Recognition of L-rhamnose mutarotase by a nanobody

A protein surface that mixes charged and greasy side chains poses a double problem. A binder gains by covering the nonpolar parts, but each charge it takes out of water needs a polar partner in return. The site considered here, on L-rhamnose mutarotase from Christensenella, was of this kind, with helices and loop residues presenting acids, bases and aromatic rings close together. The binder was a nanobody of 118 residues. Everything said here about structures and binding came from computed predictions, not measurements.

Target sequence: MAKKRYMMVNELKPEHVEDYKRLHKTCMETKFNGQPQAMWDSGATETLVYIYKNFSIVYIETELELDEVFERLGKTHSNEIWQEEANPWFAVPTTFDGAQEAQYLEKIFDSTQMMNGEFNEF

Starting nanobody: QVQLVQSGGGLVQAGGSLRLSCAASVRDFSDYIMGWYRQAPGKQRELVADILRKGRTYYADSGKGRFTISRDNAKNTVYLQMNRLKPEDTAVYYCHAFRFGRELDEAWGQGTQVTVSS

In silico complex, binder last:
Amino acid sequence: MAKKRYMMVNELKPEHVEDYKRLHKTCMETKFNGQPQAMWDSGATETLVYIYKNFSIVYIETELELDEVFERLGKTHSNEIWQEEANPWFAVPTTFDGAQEAQYLEKIFDSTQMMNGEFNEF
Amino acid sequence: QVQLVQSGGGLVQAGGSLRLSCAASVRDFSDYIMGWYRQAPGKQRELVADILRKGRTYYADSGKGRFTISRDNAKNTVYLQMNRLKPEDTAVYYCHAFRFGRELDEAWGQGTQVTVSS
């Protein structure tokens, strides 16, 4: 099955950017250590998180619909404790807990898709 | 530094009940995720129940339907009510406090033996 690629952006409160980075960078050494496995179990075959200023940029690859990935993730205990900790750090509530619409970035170029003949889907 | 003092274990017959208590020495108790773990001889320590900062609870399958975690933030205390106890619930039970915050803050209680006889 073809993998689907999603990119999302969420705004953090500026005073919490370092808390957010530390959570992600140190999670394997804390009670949050189940989150990478929870992402895999939910169908996210790759999850990468980047920071630009006070924006969290999340890349997800999956063979599933993204809504299904988030539905599965939202049922995990790992994600419940993760979101309880991180949700207050966002300037606007995120879609990772299923509370609002995803903050998708607009894809404006895809060389593989274009070479496969899908020129007009932007 | 969080200090956790447990009470309430002991010997009980199968089908019986016990209530475990854990008192925390901390100012901001409501900021902690509180939990109970157990460790039987020769086994790894396992999560039994968590209670999150806003009161949402989680139970491992082994105790779901029989165990109830609760917290009293005014008394800085977390409880585990264990009903319909089985011999396989025999273990040392540990209270756990966790706060990620600016400084990682994690503590374990001293452990209390729960023994369930057939």

Residues are numbered sequentially along each chain, not by an antibody convention. Substituted residues always belong to the nanobody, and the partners they touched belong to the target. Each step was compared with the baseline, the best design up to that point, beginning with the starting nanobody.

The first step made the substitutions Asp50→Leu and Phe98→Ala. Asp50, in the CDR2 loop, had formed a salt bridge with the target's Lys31 and a hydrogen bond with His77, while Phe98, in CDR3, had rested against Thr30, Lys31 and Phe32. The variant ranked far worse and was dropped, with no reliable bound model. Leucine cannot pair with a charge and alanine covers little surface, so either change could have been responsible.

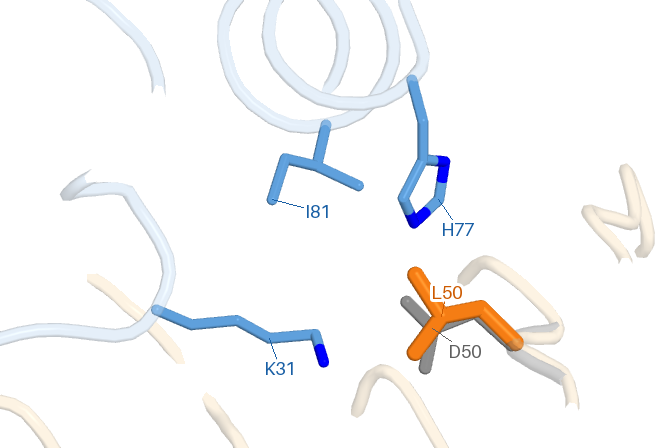
Asp50→Leu overlaid on the baseline pose near Lys31, His77 and Ile81, with the old side chain gray, the new one orange and target residues blue. These views use one predicted model apiece and draw its polar contacts as dashes; only those that persist from model to model count as bonds in the text.

Phe100→Ser and Arg102→Tyr came next, both in CDR3. Phe100 had lain against the target's Arg22, Leu23, Phe32, Glu85 and Trp89, whereas Arg102 only grazed Arg22. Predicted affinity fell sharply, and the complex could not be modelled with confidence. Exchanging a broadly engaged ring for a small polar group seemed the likelier cause.

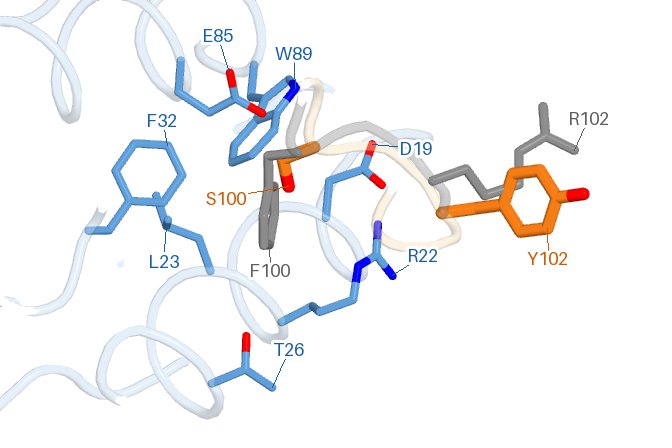
Phe100→Ser and Arg102→Tyr near the target's Arg22, Leu23, Phe32 and Trp89.

Step three altered CDR2 with Arg53→Asn and Arg56→Tyr. Arg53 had made salt bridges to Glu84 and Glu85 and hydrogen bonds to Glu84, and Arg56 had paired with Glu80. This design also ranked far worse, without a trustworthy pose. Removing both positive charges facing the acidic helix may have been too costly.

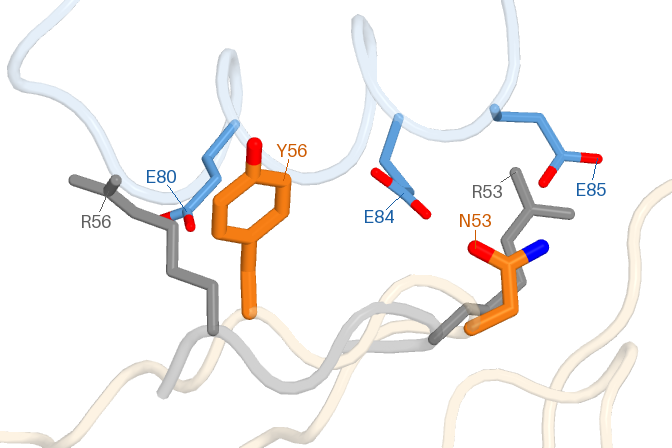
Arg53→Asn and Arg56→Tyr beside the target's Glu80, Glu84 and Glu85.

In step four, Arg102→Glu reversed the charge that grazed the target's Arg22, and Leu104→Val shortened a side chain resting on Thr30. The modelled interaction got stronger, and the pair entered the baseline. Glu102 settled against Arg22, while Val104 kept only a faint touch on Thr30. Relief of repulsion between arginines was one possibility, but no salt bridge appeared, and the gain could equally have come from valine.

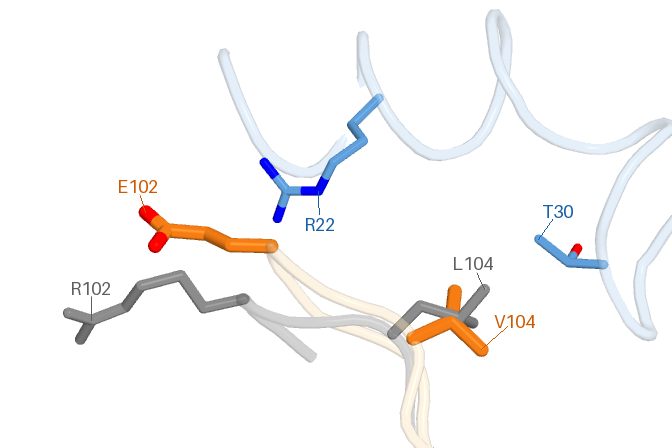
Arg102→Glu and Leu104→Val with the target's Arg22 and Thr30.

Step five replaced aromatic rings through Tyr58→Leu, Phe98→Leu and Phe100→Leu. Tyr58 had leaned on His77, Phe98 on the loop from Thr30 to Phe32, and Phe100 on the patch around Leu23 and Trp89. The substitutions were expected to hurt greatly, and no dependable pose emerged. Leucine is nonpolar but lacks a flat face, which suggested that shape mattered at one or more of these positions.

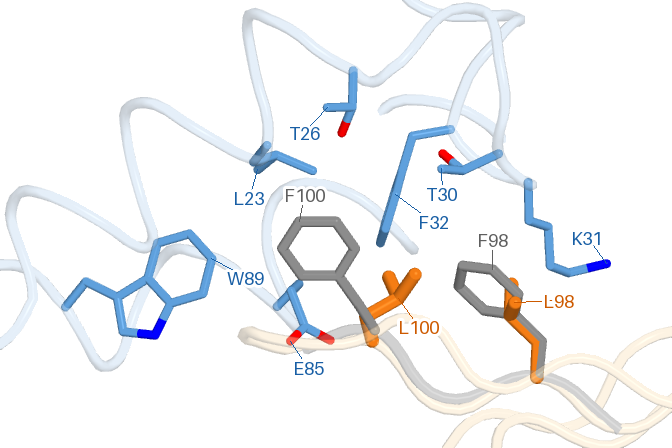
Phe98→Leu and Phe100→Leu overlaid on the baseline pose near Leu23, Lys31, Phe32 and Trp89.

Step six combined Leu52→Trp, His96→Asp and Phe100→Tyr. Leu52 had fitted against Glu80, Ile81 and Glu84, His96 had brushed Lys31, and Phe100 had occupied its largely nonpolar patch. The result ranked far below the baseline, and its placement on the target was uncertain. Crowding by tryptophan or the cost of burying new polar groups could have contributed.

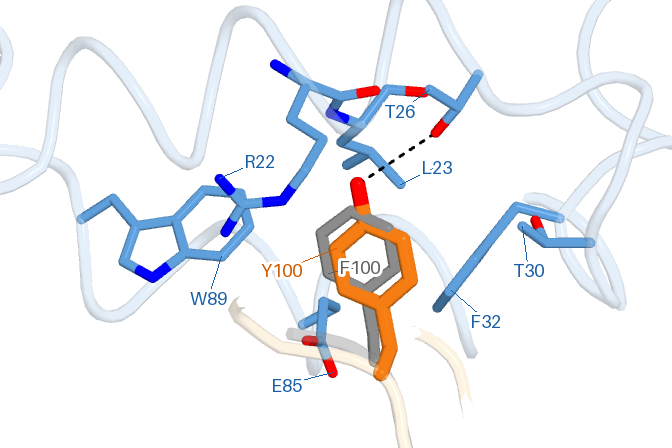
Phe100→Tyr among the target's Arg22, Leu23, Thr26, Phe32 and Trp89.

Lys54→Ser, Arg99→Leu and Glu102→Arg made up step seven. Lys54 had bonded to Glu84 through its backbone, Arg99 had no lasting partner, and Glu102 had lain against Arg22. Predicted affinity rose, and all three were carried forward. Ser54 hydrogen-bonded to Glu84 through its side chain, the restored Arg102 bonded to Arg22 through its backbone, and Leu99 stayed clear of the target. A short hydroxyl plausibly suited the nearby carboxylate, although no substitution could be credited alone. The return of arginine also cast doubt on a simple charge explanation for step four.

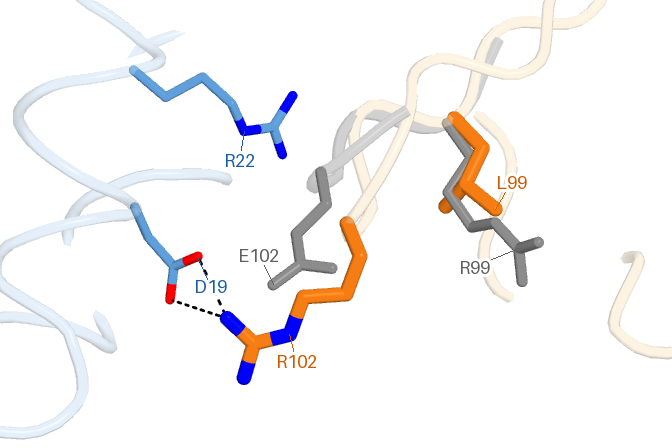
Glu102→Arg and Arg99→Leu, shown with the target's Asp19 and Arg22.

Step eight paired Phe100→Tyr with Gly101→Asp, changing the ring that lay against Phe32 and Trp89 and the glycine whose backbone bonded to Arg22. The modelled interaction became much weaker, with no credible pose. An acid near Arg22 might look attractive, but glycine permits backbone shapes that other residues resist, and the added hydroxyl may have carried its own cost.

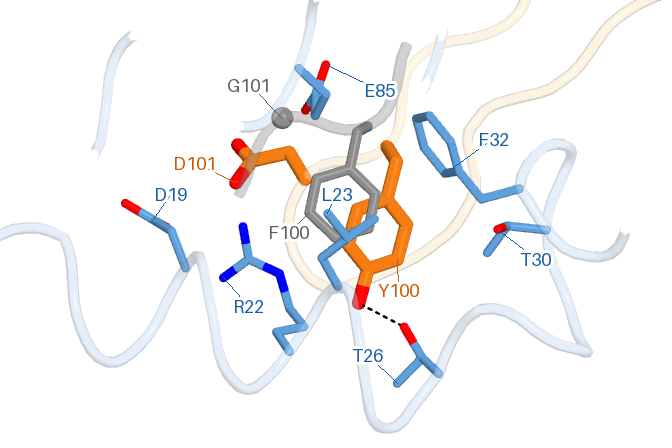
Phe100→Tyr and Gly101→Asp near the target's Asp19, Arg22, Leu23 and Phe32.

Step nine enlarged two side chains with Leu52→Phe and Phe98→Tyr. The leucine had contacted Glu80, Ile81 and Glu84, and the phenylalanine Thr30, Lys31 and Phe32. The design ranked far worse and could not be placed reliably. Together with step six, this hinted at limited room at position 52, though neither variant tested it alone.

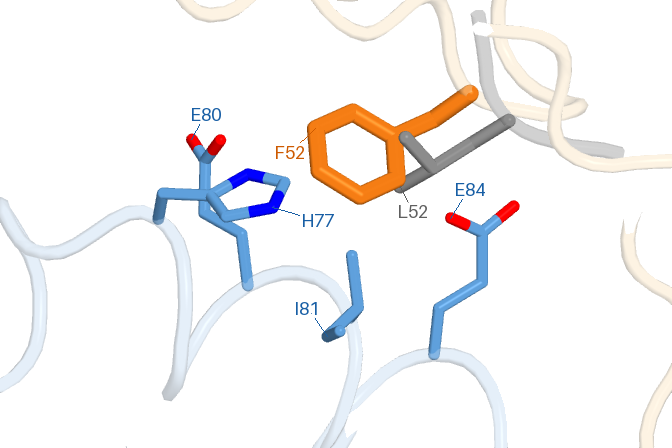
Leu52→Phe beside the target's His77, Glu80, Ile81 and Glu84.

In step ten, Ile33→Val trimmed a CDR1 residue touching Lys31 and Ile81, and Phe100→Trp enlarged the ring beside Leu23, Phe32 and Trp89. Predicted affinity fell steeply, leaving no convincing bound arrangement. Valine may have left a gap, or tryptophan may have been too wide for its site.

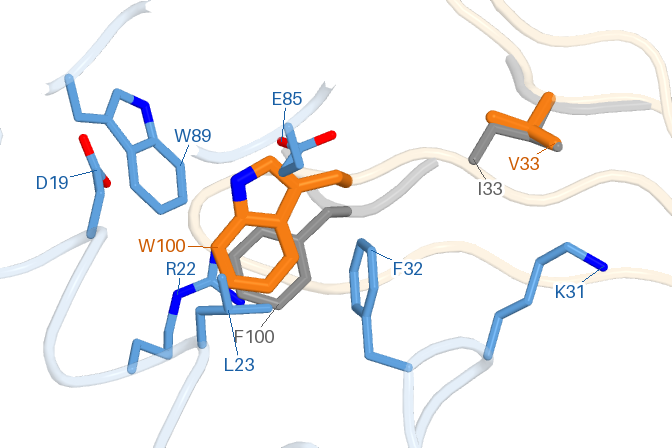
Phe100→Trp and Ile33→Val overlaid on the baseline pose near Leu23, Lys31, Phe32 and Trp89.

Step eleven introduced Ile33→Phe and Arg53→Pro. Ile33 had touched Lys31 and Ile81, while Arg53 had hydrogen-bonded to Glu84 and formed a salt bridge with Glu85. The variant ranked better and became the baseline. Phe33 kept the old contacts and reached Phe32 and Glu84 as well. Pro53 simply rested on Glu84, and new bonds formed from the backbone of Ser54 to Glu84 and from that of Phe100 to Arg22. Wider nonpolar coverage and a stiffer CDR2 may together have outweighed the lost salt bridge.

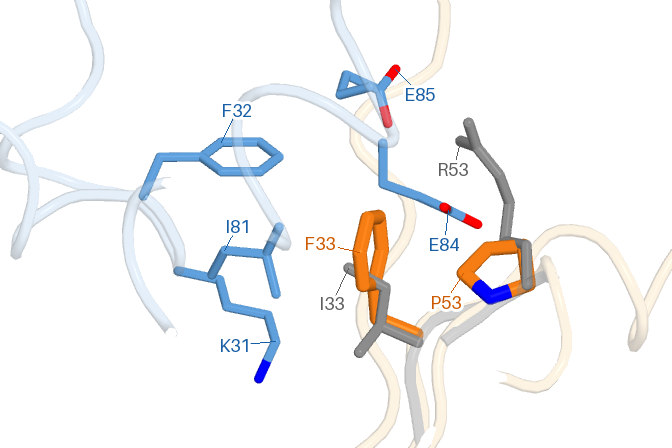
Ile33→Phe and Arg53→Pro with the target's Lys31, Phe32, Ile81, Glu84 and Glu85.

Step twelve tried Phe33→Trp, Asp50→Gln and Phe100→Asp. Phe33 had spanned the target's loop and acidic helix, Asp50 had paired with Lys31 and His77, and Phe100 had covered its patch while bonding to Arg22. A large loss of affinity was predicted, and the pose was unreliable. Neutralizing the partner of Lys31 and placing an acid near Glu85 and nonpolar residues were both plausible liabilities.

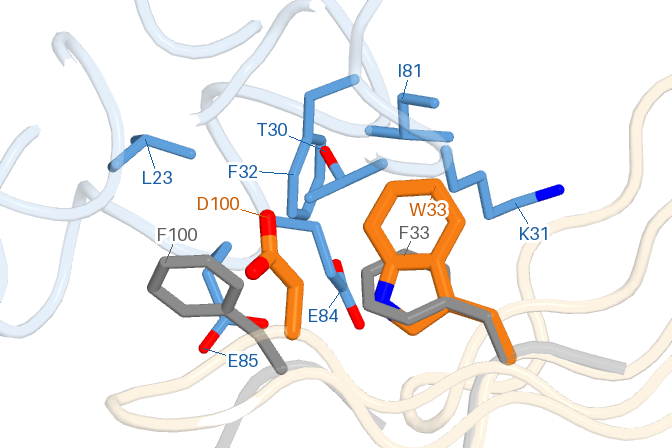
Phe100→Asp and Phe33→Trp overlaid on the baseline pose near Leu23, Phe32, Ile81 and Glu85.

Asp50→His, Phe98→Asp and Arg102→Tyr followed in step thirteen. Asp50 had held Lys31 and His77, Phe98 had covered Thr30 to Phe32, and the backbone of Arg102 had bonded to Arg22. The design ranked far worse, again without a secure pose. Like leucine and glutamine before it, histidine offered Lys31 no negative charge, and an acid at position 98 apparently could not compensate.

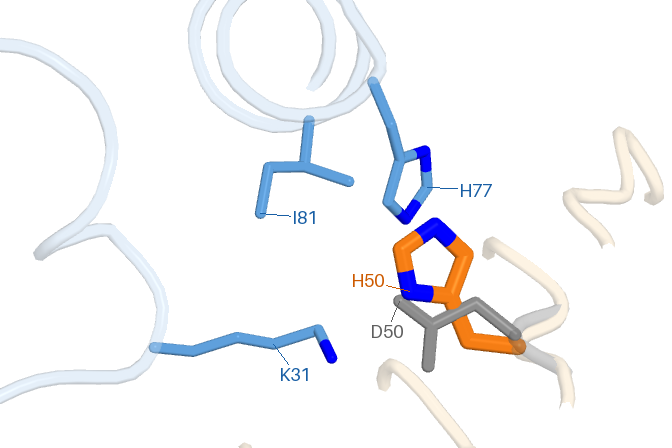
Asp50→His overlaid on the baseline pose near Lys31, His77 and Ile81.

Step fourteen made Phe100→Asp and Gly101→Tyr. Both original residues had bonded to Arg22 through their backbones, with the ring also lying against Leu23, Phe32, Glu85 and Trp89. The pair was expected to hurt severely, and no binding mode could be trusted. Moving the aromatic ring one position along seemed unable to replace its packing.

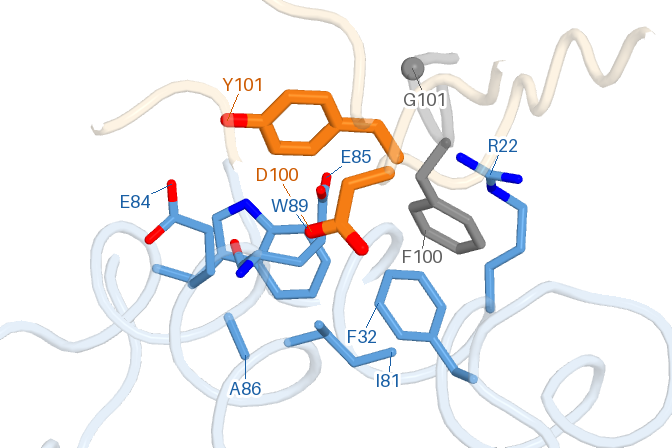
Phe100→Asp and Gly101→Tyr overlaid on the baseline pose near Arg22, Phe32, Glu85 and Trp89.

Step fifteen added hydroxyls through Phe33→Tyr and Phe100→Tyr. Phe33 had touched Lys31, Phe32, Ile81 and Glu84, and Phe100 the patch that included Trp89. The modelled interaction got weaker, so the baseline stood. Tyr33 kept its packing and added hydrogen bonds to Glu85 and the backbones of Ile81 and Glu85. Tyr100 bonded to Thr26 and the backbones of Arg22 and Leu23, but lost Trp89, and the backbone bonds from positions 100 to 102 to Arg22 disappeared. The new bonds probably did not repay the cost of stripping water from the hydroxyls and disturbing CDR3.

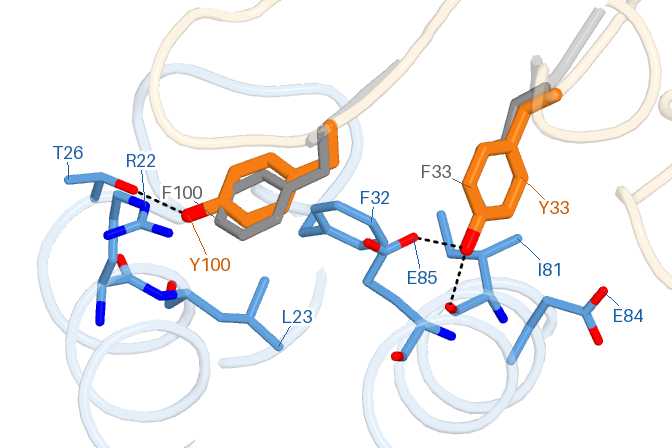
Phe100→Tyr and Phe33→Tyr with the target's Arg22, Leu23, Thr26, Ile81 and Glu85.

Step sixteen combined Pro53→Arg, at the residue resting on Glu84, with Phe100→Asn, at the ring spanning Arg22, Leu23, Phe32, Glu85 and Trp89. Predicted affinity dropped a long way. Arg53 regained its hydrogen bonds to Glu84 and its salt bridge to Glu85, but Asn100 touched only Phe32. Arg102 lost its backbone bond and sat close to the like charge of Arg22. Since arginine at position 53 had served in earlier baselines, the missing ring was the likelier source of so large a loss.

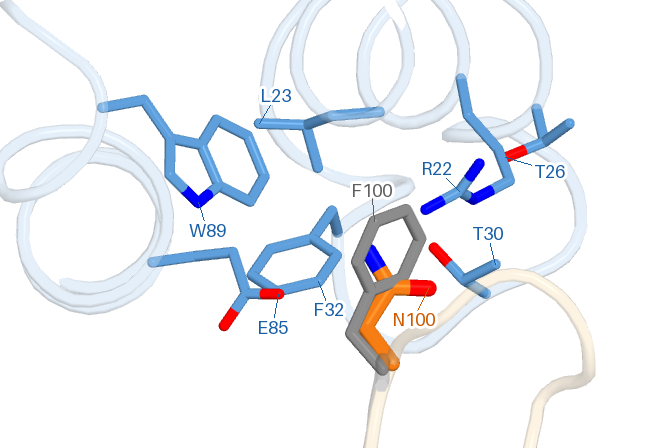
Phe100→Asn among the target's Arg22, Leu23, Phe32, Glu85 and Trp89.

Step seventeen made Tyr58→His, Gly101→Ser and Glu103→Lys. Tyr58 had leaned on His77, the backbone of Gly101 had bonded to Arg22, and Glu103 had brushed the same arginine. The variant ranked far worse. His58 and Ser101 preserved the earlier contacts, while Lys103 had no steady partner and Arg102 lost its bond to Arg22. Extra positive charge near Arg22 may have unsettled the loop, but these modest changes did not explain the size of the decline.

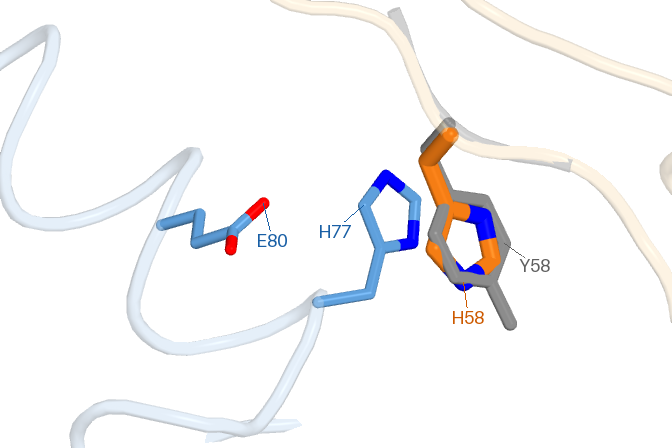
Tyr58→His beside the target's His77 and Glu80.

The best design was therefore the baseline set in step eleven. It carried Ile33→Phe, Arg53→Pro, Lys54→Ser, Arg99→Leu and Leu104→Val, with position 102 back at arginine. It ranked far better than the starting nanobody, and its interface was predicted with confidence.

Final nanobody: QVQLVQSGGGLVQAGGSLRLSCAASVRDFSDYFMGWYRQAPGKQRELVADILPSGRTYYADSGKGRFTISRDNAKNTVYLQMNRLKPEDTAVYYCHAFLFGREVDEAWGQGTQVTVSS

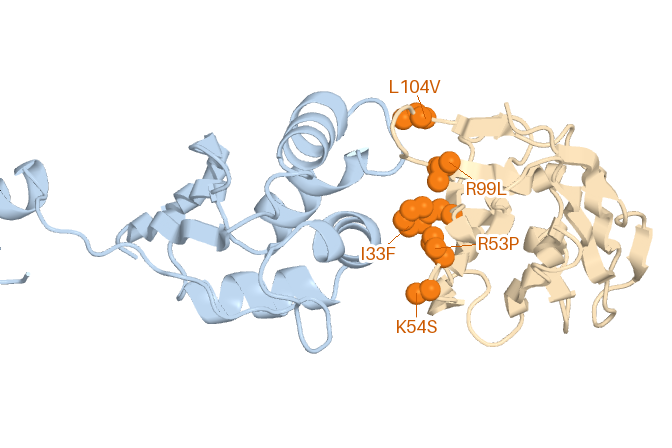
The whole final complex, with the target pale blue, the nanobody pale orange and side chains that differ from the start as orange spheres.

The predictions favored a binder that laid plain aromatic rings on this target and paired its charges selectively. The nanobody's Phe100 covered the patch around the target's Leu23, Phe32 and Trp89, Phe98 covered the Thr30 to Phe32 loop, and Phe33 bridged that loop and Ile81. Asp50 supplied the negative charge for the target's Lys31, with Tyr58 resting on His77. Along the acidic helix, the preferred arrangement was compact, with leucine at nanobody position 52, proline at 53 and a serine at 54 bonding to Glu84. The target's Arg22 was held by the backbone of Phe100, Gly101 and Arg102.

Because substitutions always came in groups, these preferences remained inferences. The predictions argued against replacing Phe98 or Phe100, removing the charge at position 50, enlarging Leu52, giving Gly101 a side chain, or adding hydroxyls to the interface rings merely to gain hydrogen bonds.